Researcher: How does the starting design, a 66-residue minibinder, sit on its target, a universal stress protein from Ilumatobacteraceae?

Target: MSSDEPTPTTNPRTNPMLVVAVDLSPESMYALDLAAAMAAPQRAALRIIHVHHAPPTLSVSAAATVEFEKAETEIDGLVKKAVSDHLAEFDGEWSLVSRSGNIAHELLAEAEDVDAGLIVVGHRSHGTVRDFLLGSVASNIVHHSRRSVLVAIEPKTK

Starting binder: MTLDLDLNKDKVISIEETPEKDKNGKPIIKADLIYKTEDGKEKRKRVKATKMSLTPDNTLRFELVQ

Backbone model:
Amino acid sequence: MSSDEPTPTTNPRTNPMLVVAVDLSPESMYALDLAAAMAAPQRAALRIIHVHHAPPTLSVSAAATVEFEKAETEIDGLVKKAVSDHLAEFDGEWSLVSRSGNIAHELLAEAEDVDAGLIVVGHRSHGTVRDFLLGSVASNIVHHSRRSVLVAIEPKTK
Amino acid sequence: MTLDLDLNKDKVISIEETPEKDKNGKPIIKADLIYKTEDGKEKRKRVKATKMSLTPDNTLRFELVQ
Repeated sequence: MSSDEPTPTTNPRTNPMLVVAVDLSPESMYALDLAAAMAAPQRAALRIIHVHHAPPTLSVSAAATVEFEKAETEIDGLVKKAVSDHLAEFDGEWSLVSRSGNIAHELLAEAEDVDAGLIVVGHRSHGTVRDFLLGSVASNIVHHSRRSVLVAIEPKTK
Repeated sequence: MTLDLDLNKDKVISIEETPEKDKNGKPIIKADLIYKTEDGKEKRKRVKATKMSLTPDNTLRFELVQ
């Protein structure tokens, strides 16, 4: 029995996975809502990531380490509730993960791990802006990403 | 007229929706498209659009203000 099937030249699934960075800020929750709206027509999957700011030293005591982990677990619960509330009407698949460390580095690593089609991050508007300006985290993500990055800026109401 | 960005390439996009309206009363999206070309150079383009959509072929489509 011979099976000479041609090798597919493209990804058979064209729906992207969107990676969204959240941190409970209004700008990050706007980015999550935008990503969900973009994903909904195709039921594209969402991978939501929260990155804890890790403590800067490795020499902390075992007791201090336990307290940091406890605080991170409590924040994870708050993030999960906020994400679940915002995605209550989203019909697609989504998952939430947490990492610790440098936000841009961990976000880019997560996007690589899941082979994201688009990275979505929030950014606050800089009021009177002559040029588009990014804070250092967003600029770092934009500069170092090999993937498309959408920097979502919530519209101002007037 | 449309502008399509192929999300399968390494492109960087930033978007700001605004309360501005075109001459016909339609809302305007201002987009600063910041993307890397295949040789690693950064390119920046500013556009105004009335609609942004993600298409099934992994393309981000802007319908430009005319």

Modeller: It lays a strand alongside a target strand. Binder I13 hydrogen-bonds backbone to backbone with target V149 and V151, and binder I15 with V151 and I153. Nearby, binder L7 rests against target L118 and S148, and binder E17 hydrogen-bonds to Y30 on a target helix. All structures and outcomes here are computed, with no experimental measurements behind them. Each trial mutates the template, meaning the best binder so far, and is compared with it.

Researcher: Should I expect N58→H to leave binding intact, or change it?

Modeller: The prediction is a change for the worse. Binder N58, in the fifth strand, has no steady contact with the target, yet with histidine the complex cannot be placed reliably. The contacts don't explain this.

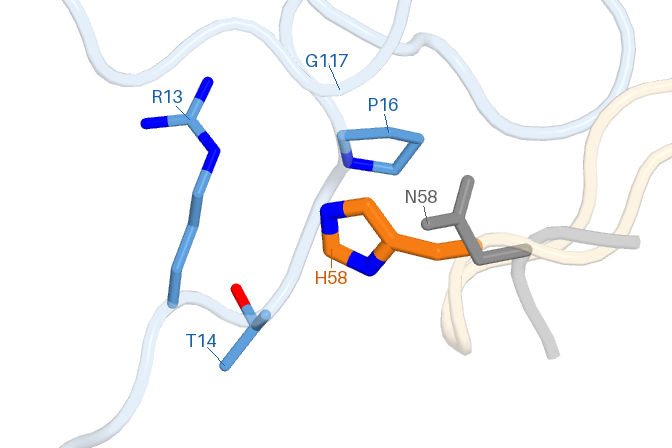
N58→H near target R13, T14, P16 and G117, with the old side chain gray, the new one orange and target residues blue. In every panel, a dashed line is a polar contact in that particular model; the text counts only contacts that most of the models share.

Researcher: Is K11→S a gain-of-affinity mutation?

Modeller: No, predicted affinity falls. The loop lysine only grazes target R147, S148 and V149. Serine is shorter and uncharged, but leaves the binding arrangement uncertain, so the cause is unclear.

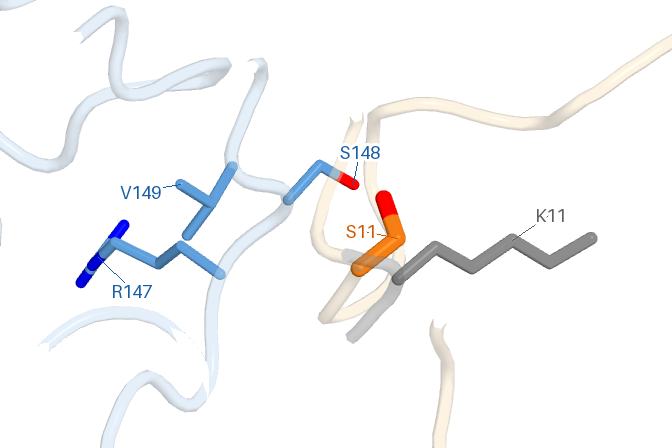
K11→S laid onto the template's pose, beside target R147, S148 and V149.

Researcher: What is the expected outcome of E17→P?

Modeller: Binding is likely impaired, and no dependable pose emerges. Proline cannot make the glutamate's hydrogen bond to target Y30, and it constrains the backbone of the pairing strand. Either could contribute.

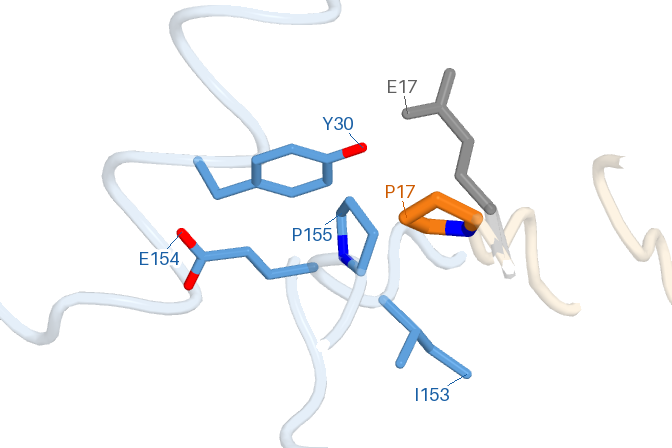
E17→P laid onto the template's pose, with target Y30, I153, E154 and P155.

Researcher: How does K11→A affect the favourability of binding?

Modeller: It goes up sharply in the prediction. Where lysine merely brushed the target, alanine's backbone hydrogen-bonds to target S148 and V149, extending the strand pairing. Binder I13 and M52 also gain contact with target L150, and binder I15 with target L34. A small nonpolar residue may let the loop settle closer; size alone cannot explain it, given serine's result. A11 enters the template.

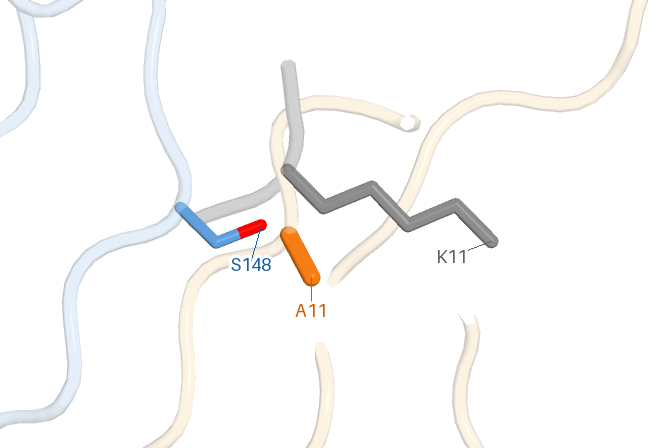
K11→A beside target S148.

Researcher: Suppose someone swaps in P56→L. Is that an upgrade?

Modeller: No, a large predicted downgrade. The loop proline lies against Q42 on a target helix, and with leucine the docking becomes uncertain. A branched hydrophobic side chain may suit this polar neighbour poorly.

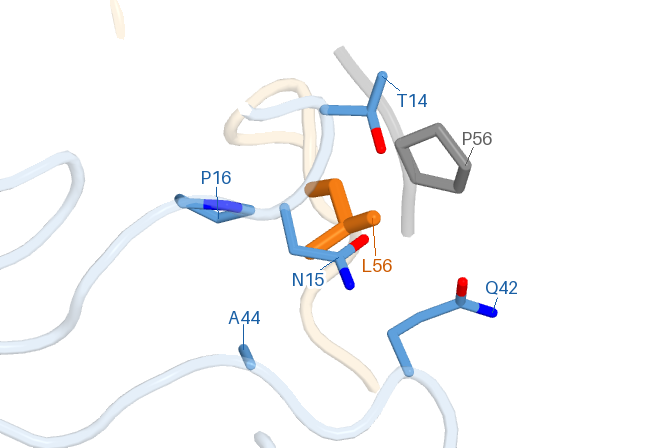
P56→L laid onto the template's pose, with target T14, N15, P16, Q42 and A44.

Researcher: Does the E16→D variant hold the target more tightly?

Modeller: Seemingly not; its modelled grip loosens. Glutamate, on the pairing strand, leans against target I153, while aspartate only skims I153 and R130. The charge is unchanged, so the shorter reach probably matters. Binder E17 regains a hydrogen bond to target Y30, but that does not compensate.

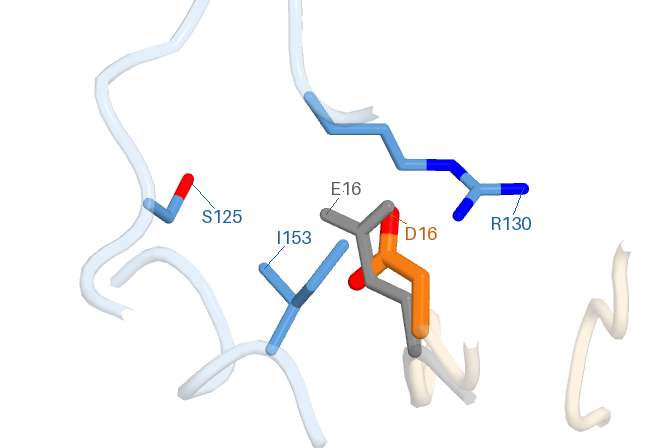
E16→D with target S125, R130 and I153.

Researcher: Would E17→I leave binding intact, or change it?

Modeller: It is predicted to change it greatly for the worse. In this template, E17 touches target Y30, I153 and P155 only lightly, yet isoleucine yields no trustworthy pose. Considering proline too, I infer that a flexible polar side chain suits this spot.

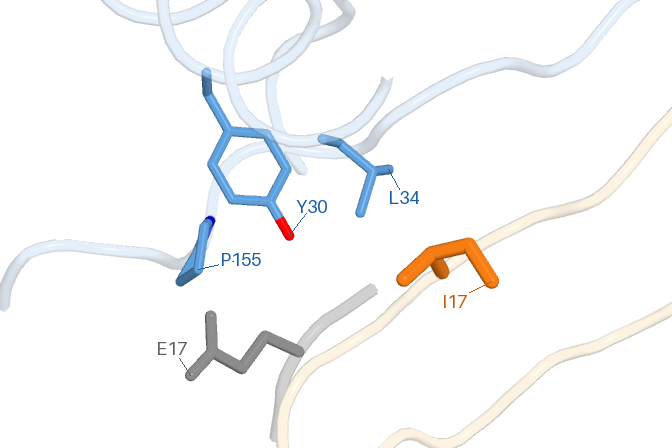
E17→I laid onto the template's pose, with target Y30, L34 and P155.

Researcher: Does M52→I gain affinity?

Modeller: Yes, computed affinity improves. Methionine, in the binder's fourth strand, reaches target L34, M38 and L150, whereas isoleucine keeps just M38. The contacts therefore don't explain the gain, though a beta-branched residue may steady the strand. I52 is carried forward.

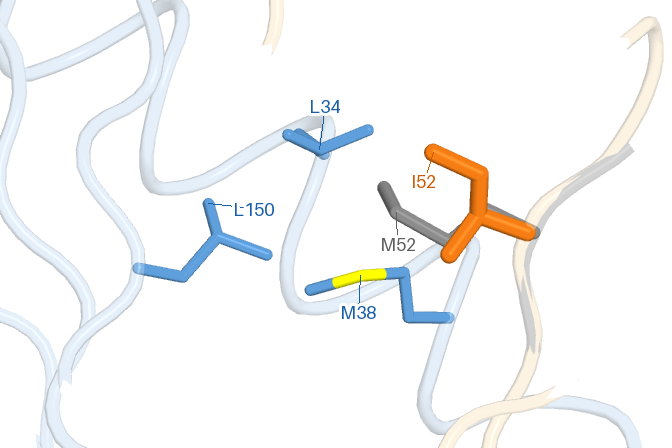
M52→I with target L34, M38 and L150.

Researcher: What is the expected outcome of E17→P together with L54→A?

Modeller: Binding is likely much impaired, with no reliable placement. In the template, binder E17 meets target P155, while binder L54 nestles against target L18 and A39 and pairs its backbone with target M38. Alanine would remove much of that hydrophobic bulk, but proline was already unfavourable alone, so the blame cannot be divided.

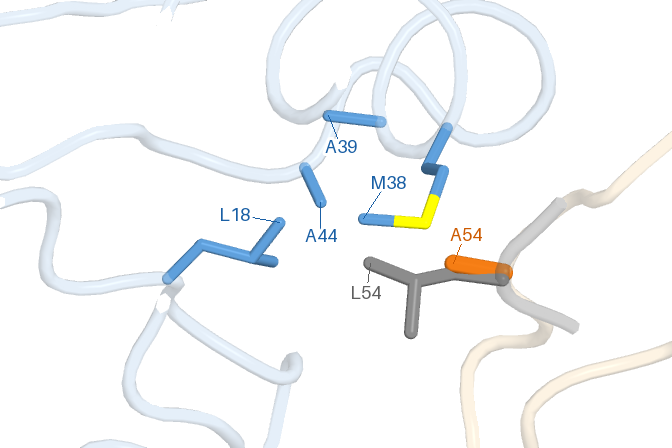
L54→A laid onto the template's pose, with target L18, M38, A39 and A44.

Researcher: What does P56→K do to the favourability of binding?

Modeller: It is essentially unaffected in the prediction. Lysine lies against target Q42 just as proline does. The ring thus seems dispensable, and leucine's trouble may lie in its branching or greasiness. The template keeps P56.

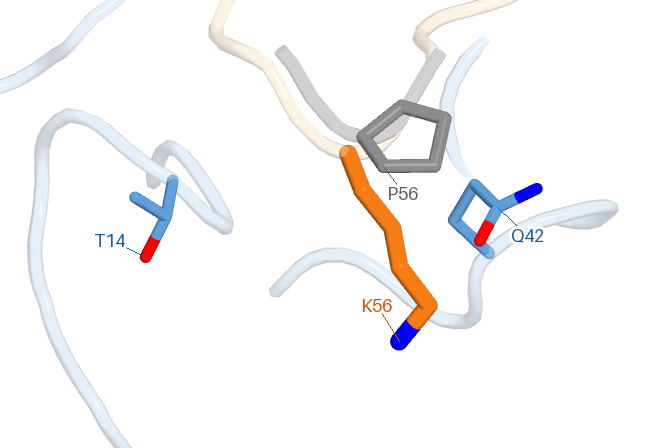
P56→K with target T14 and Q42.

Researcher: Would swapping in I15→H be an upgrade?

Modeller: No, more of a wash, as modelled. Histidine loses isoleucine's contact with target A152 but still meets L34 and L150, and keeps the backbone bonds to V151 and I153. Those preserved interactions may be what counts. I15 stays.

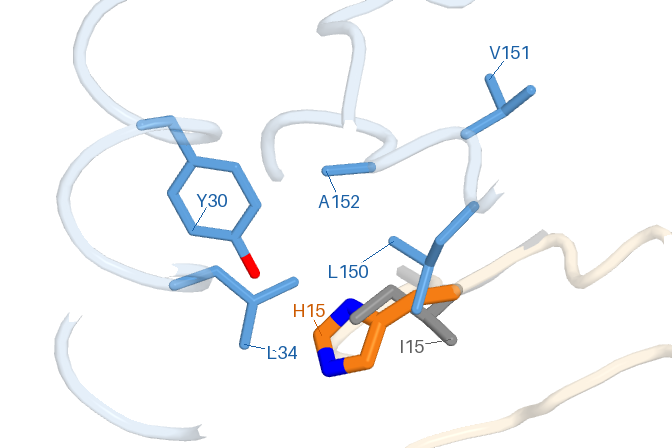
I15→H with target Y30, L34, L150, V151 and A152.

Researcher: Does the N58→Q variant hold on more tightly?

Modeller: Seemingly not; its predicted grip stays similar. Asparagine now brushes target loop residues P16 and G117, and the longer glutamine settles against P16 without evident benefit. An amide seems tolerated where histidine, on an earlier template, was not. N58 stays.

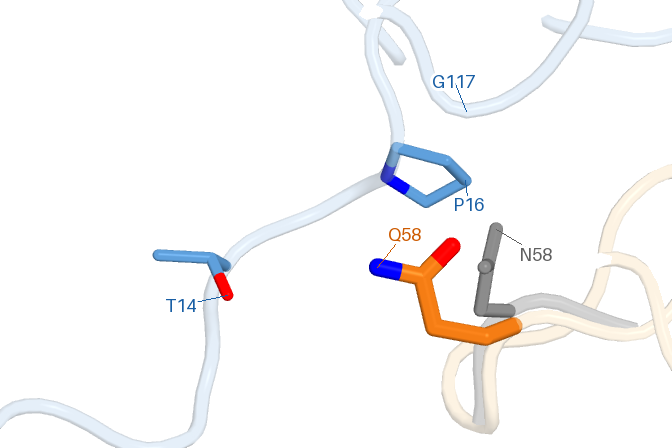
N58→Q with target T14, P16 and G117.

Researcher: Should I expect A11→V with I52→W to change binding?

Modeller: Yes, much for the worse, by prediction. Valine keeps alanine's backbone bonds to target S148 and V149, and tryptophan adds target L34 to the M38 contact. However, binder I15 loses L34, and binder L54 loses its backbone bond to M38, although binder N58 gains contact with target G117. The large ring may crowd its neighbours, but neither mutation is tested alone.

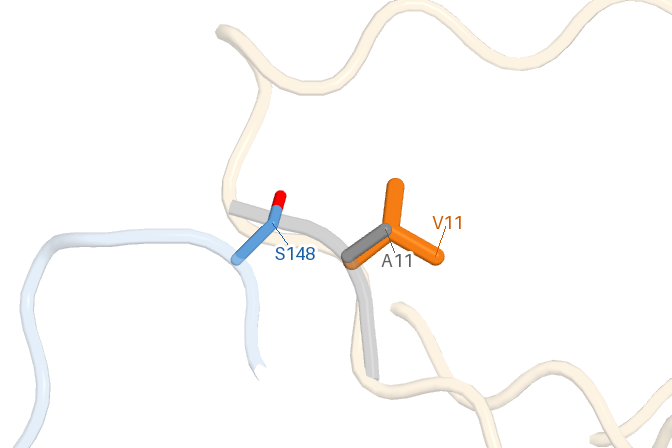
A11→V beside target S148.

Researcher: Is L60→A a gain-of-affinity mutation?

Modeller: No, expected affinity is about unchanged. This fifth-strand leucine only grazes target M38 and L150, and alanine makes no lasting contact, so those touches seem to contribute little. L60 stays.

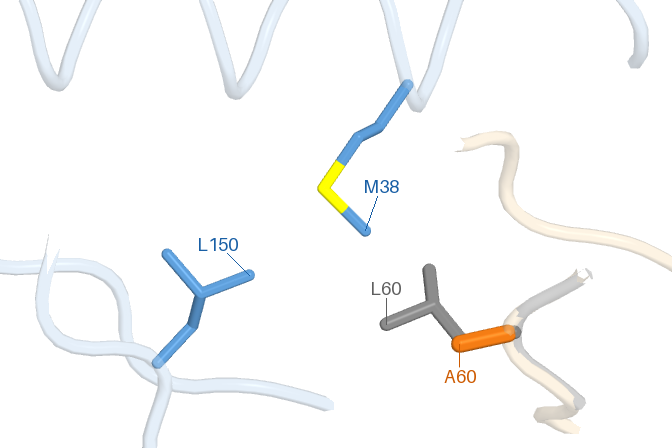
L60→A with target M38 and L150.

Researcher: What outcome is expected for I29→L with T55→M?

Modeller: Binding is likely improved. In the binder's third strand, I29 has no steady target contact, while leucine just reaches target Y30 and L34. In the fourth, threonine skims target P16 and Q42, while the longer methionine lies against Q42. Binder E17 also comes to rest on target Y30. Closer packing may explain the gain, but neither mutation can be credited alone. Both join the template.

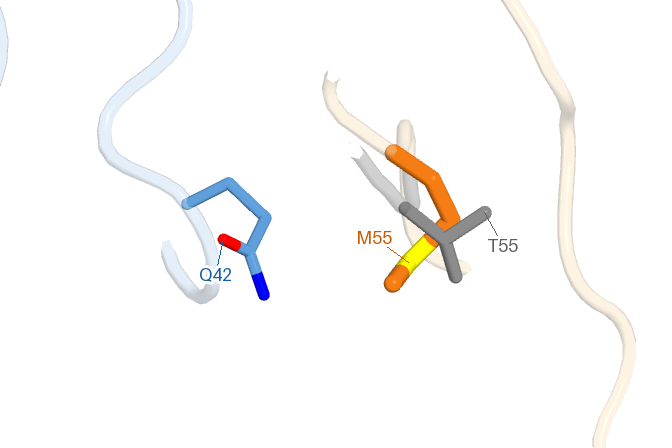
T55→M beside target Q42.

Researcher: How does I13→R affect the favourability of binding?

Modeller: It drops steeply in the prediction, and the pose becomes unreliable. Binder I13 pairs with target V149 and V151 while its side chain meets target L150. Arginine probably brings a long, charged group into a hydrophobic spot at the heart of the pairing.

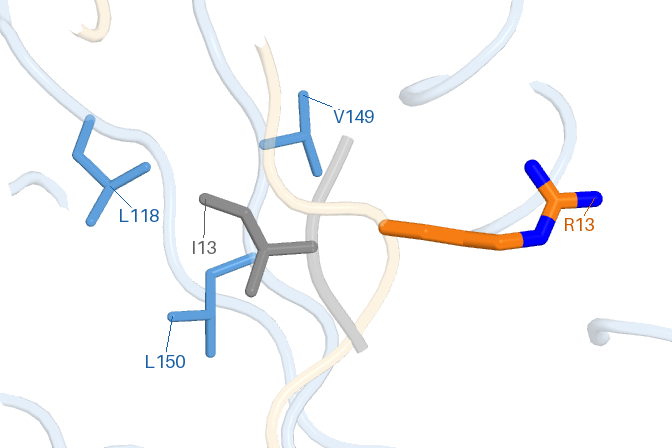
I13→R laid onto the template's pose, with target L118, V149 and L150.

Researcher: Suppose someone swaps in I15→V. Is that an upgrade?

Modeller: No, it is predicted to be a wash. Valine is one carbon smaller but retains the contacts with target L34 and L150 and the backbone bonds to V151 and I153. As with histidine, the pairing survives. The template keeps I15.

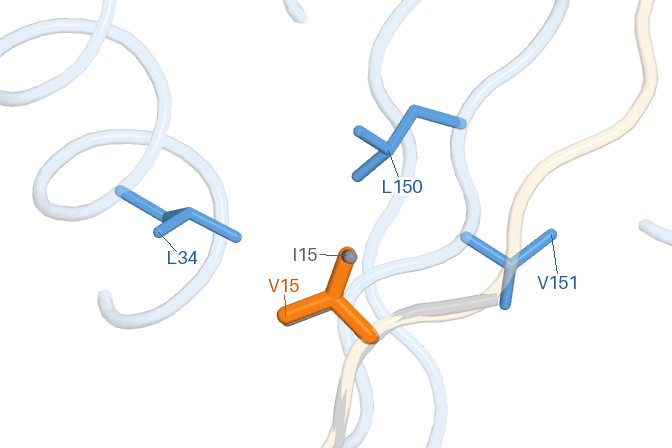
I15→V with target L34, L150 and V151.

Researcher: Which design comes out best overall?

Modeller: The one carrying K11→A, M52→I, I29→L and T55→M. It is predicted to bind far better than the start, with a confidently modelled interface.

Final binder: MTLDLDLNKDAVISIEETPEKDKNGKPILKADLIYKTEDGKEKRKRVKATKISLMPDNTLRFELVQ

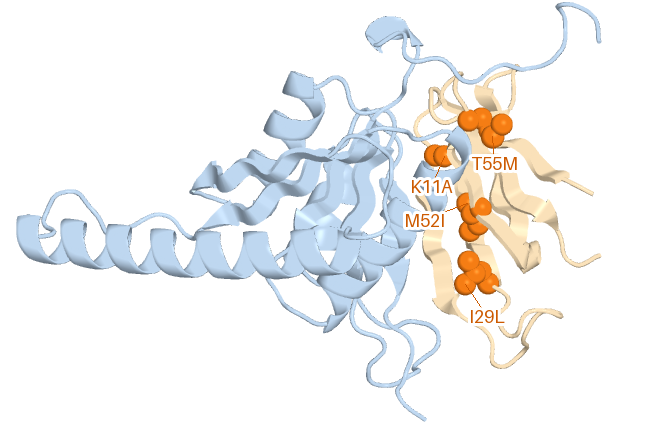
The final complex, with the target pale blue, the binder pale orange and side chains that differ from the start as orange spheres.

Researcher: What does this target want from a binder?

Modeller: The predictions favor backbone pairing from binder positions 11, 13 and 15 along target V149, V151 and I153. Alanine is the best residue tried at 11. Position 13 appears to need a hydrophobic side chain against target L150, while 15 accepts isoleucine, valine or histidine. Glutamate is preferred at both 16 and 17, next to target I153 and Y30 respectively.

A second patch sets binder I52 and L54 against target M38 and L18, with binder M55 and P56 against target Q42. Isoleucine beats methionine at 52, lysine is tolerated at 56, and M55 is favored in company with L29. Binder positions 58 and 60 seem peripheral, though 58 does best with an amide.

The predictions argue against serine at 11, arginine at 13, aspartate at 16, proline or isoleucine at 17, leucine at 56 and histidine at 58. They also disfavor V11 combined with W52, and A54 combined with P17.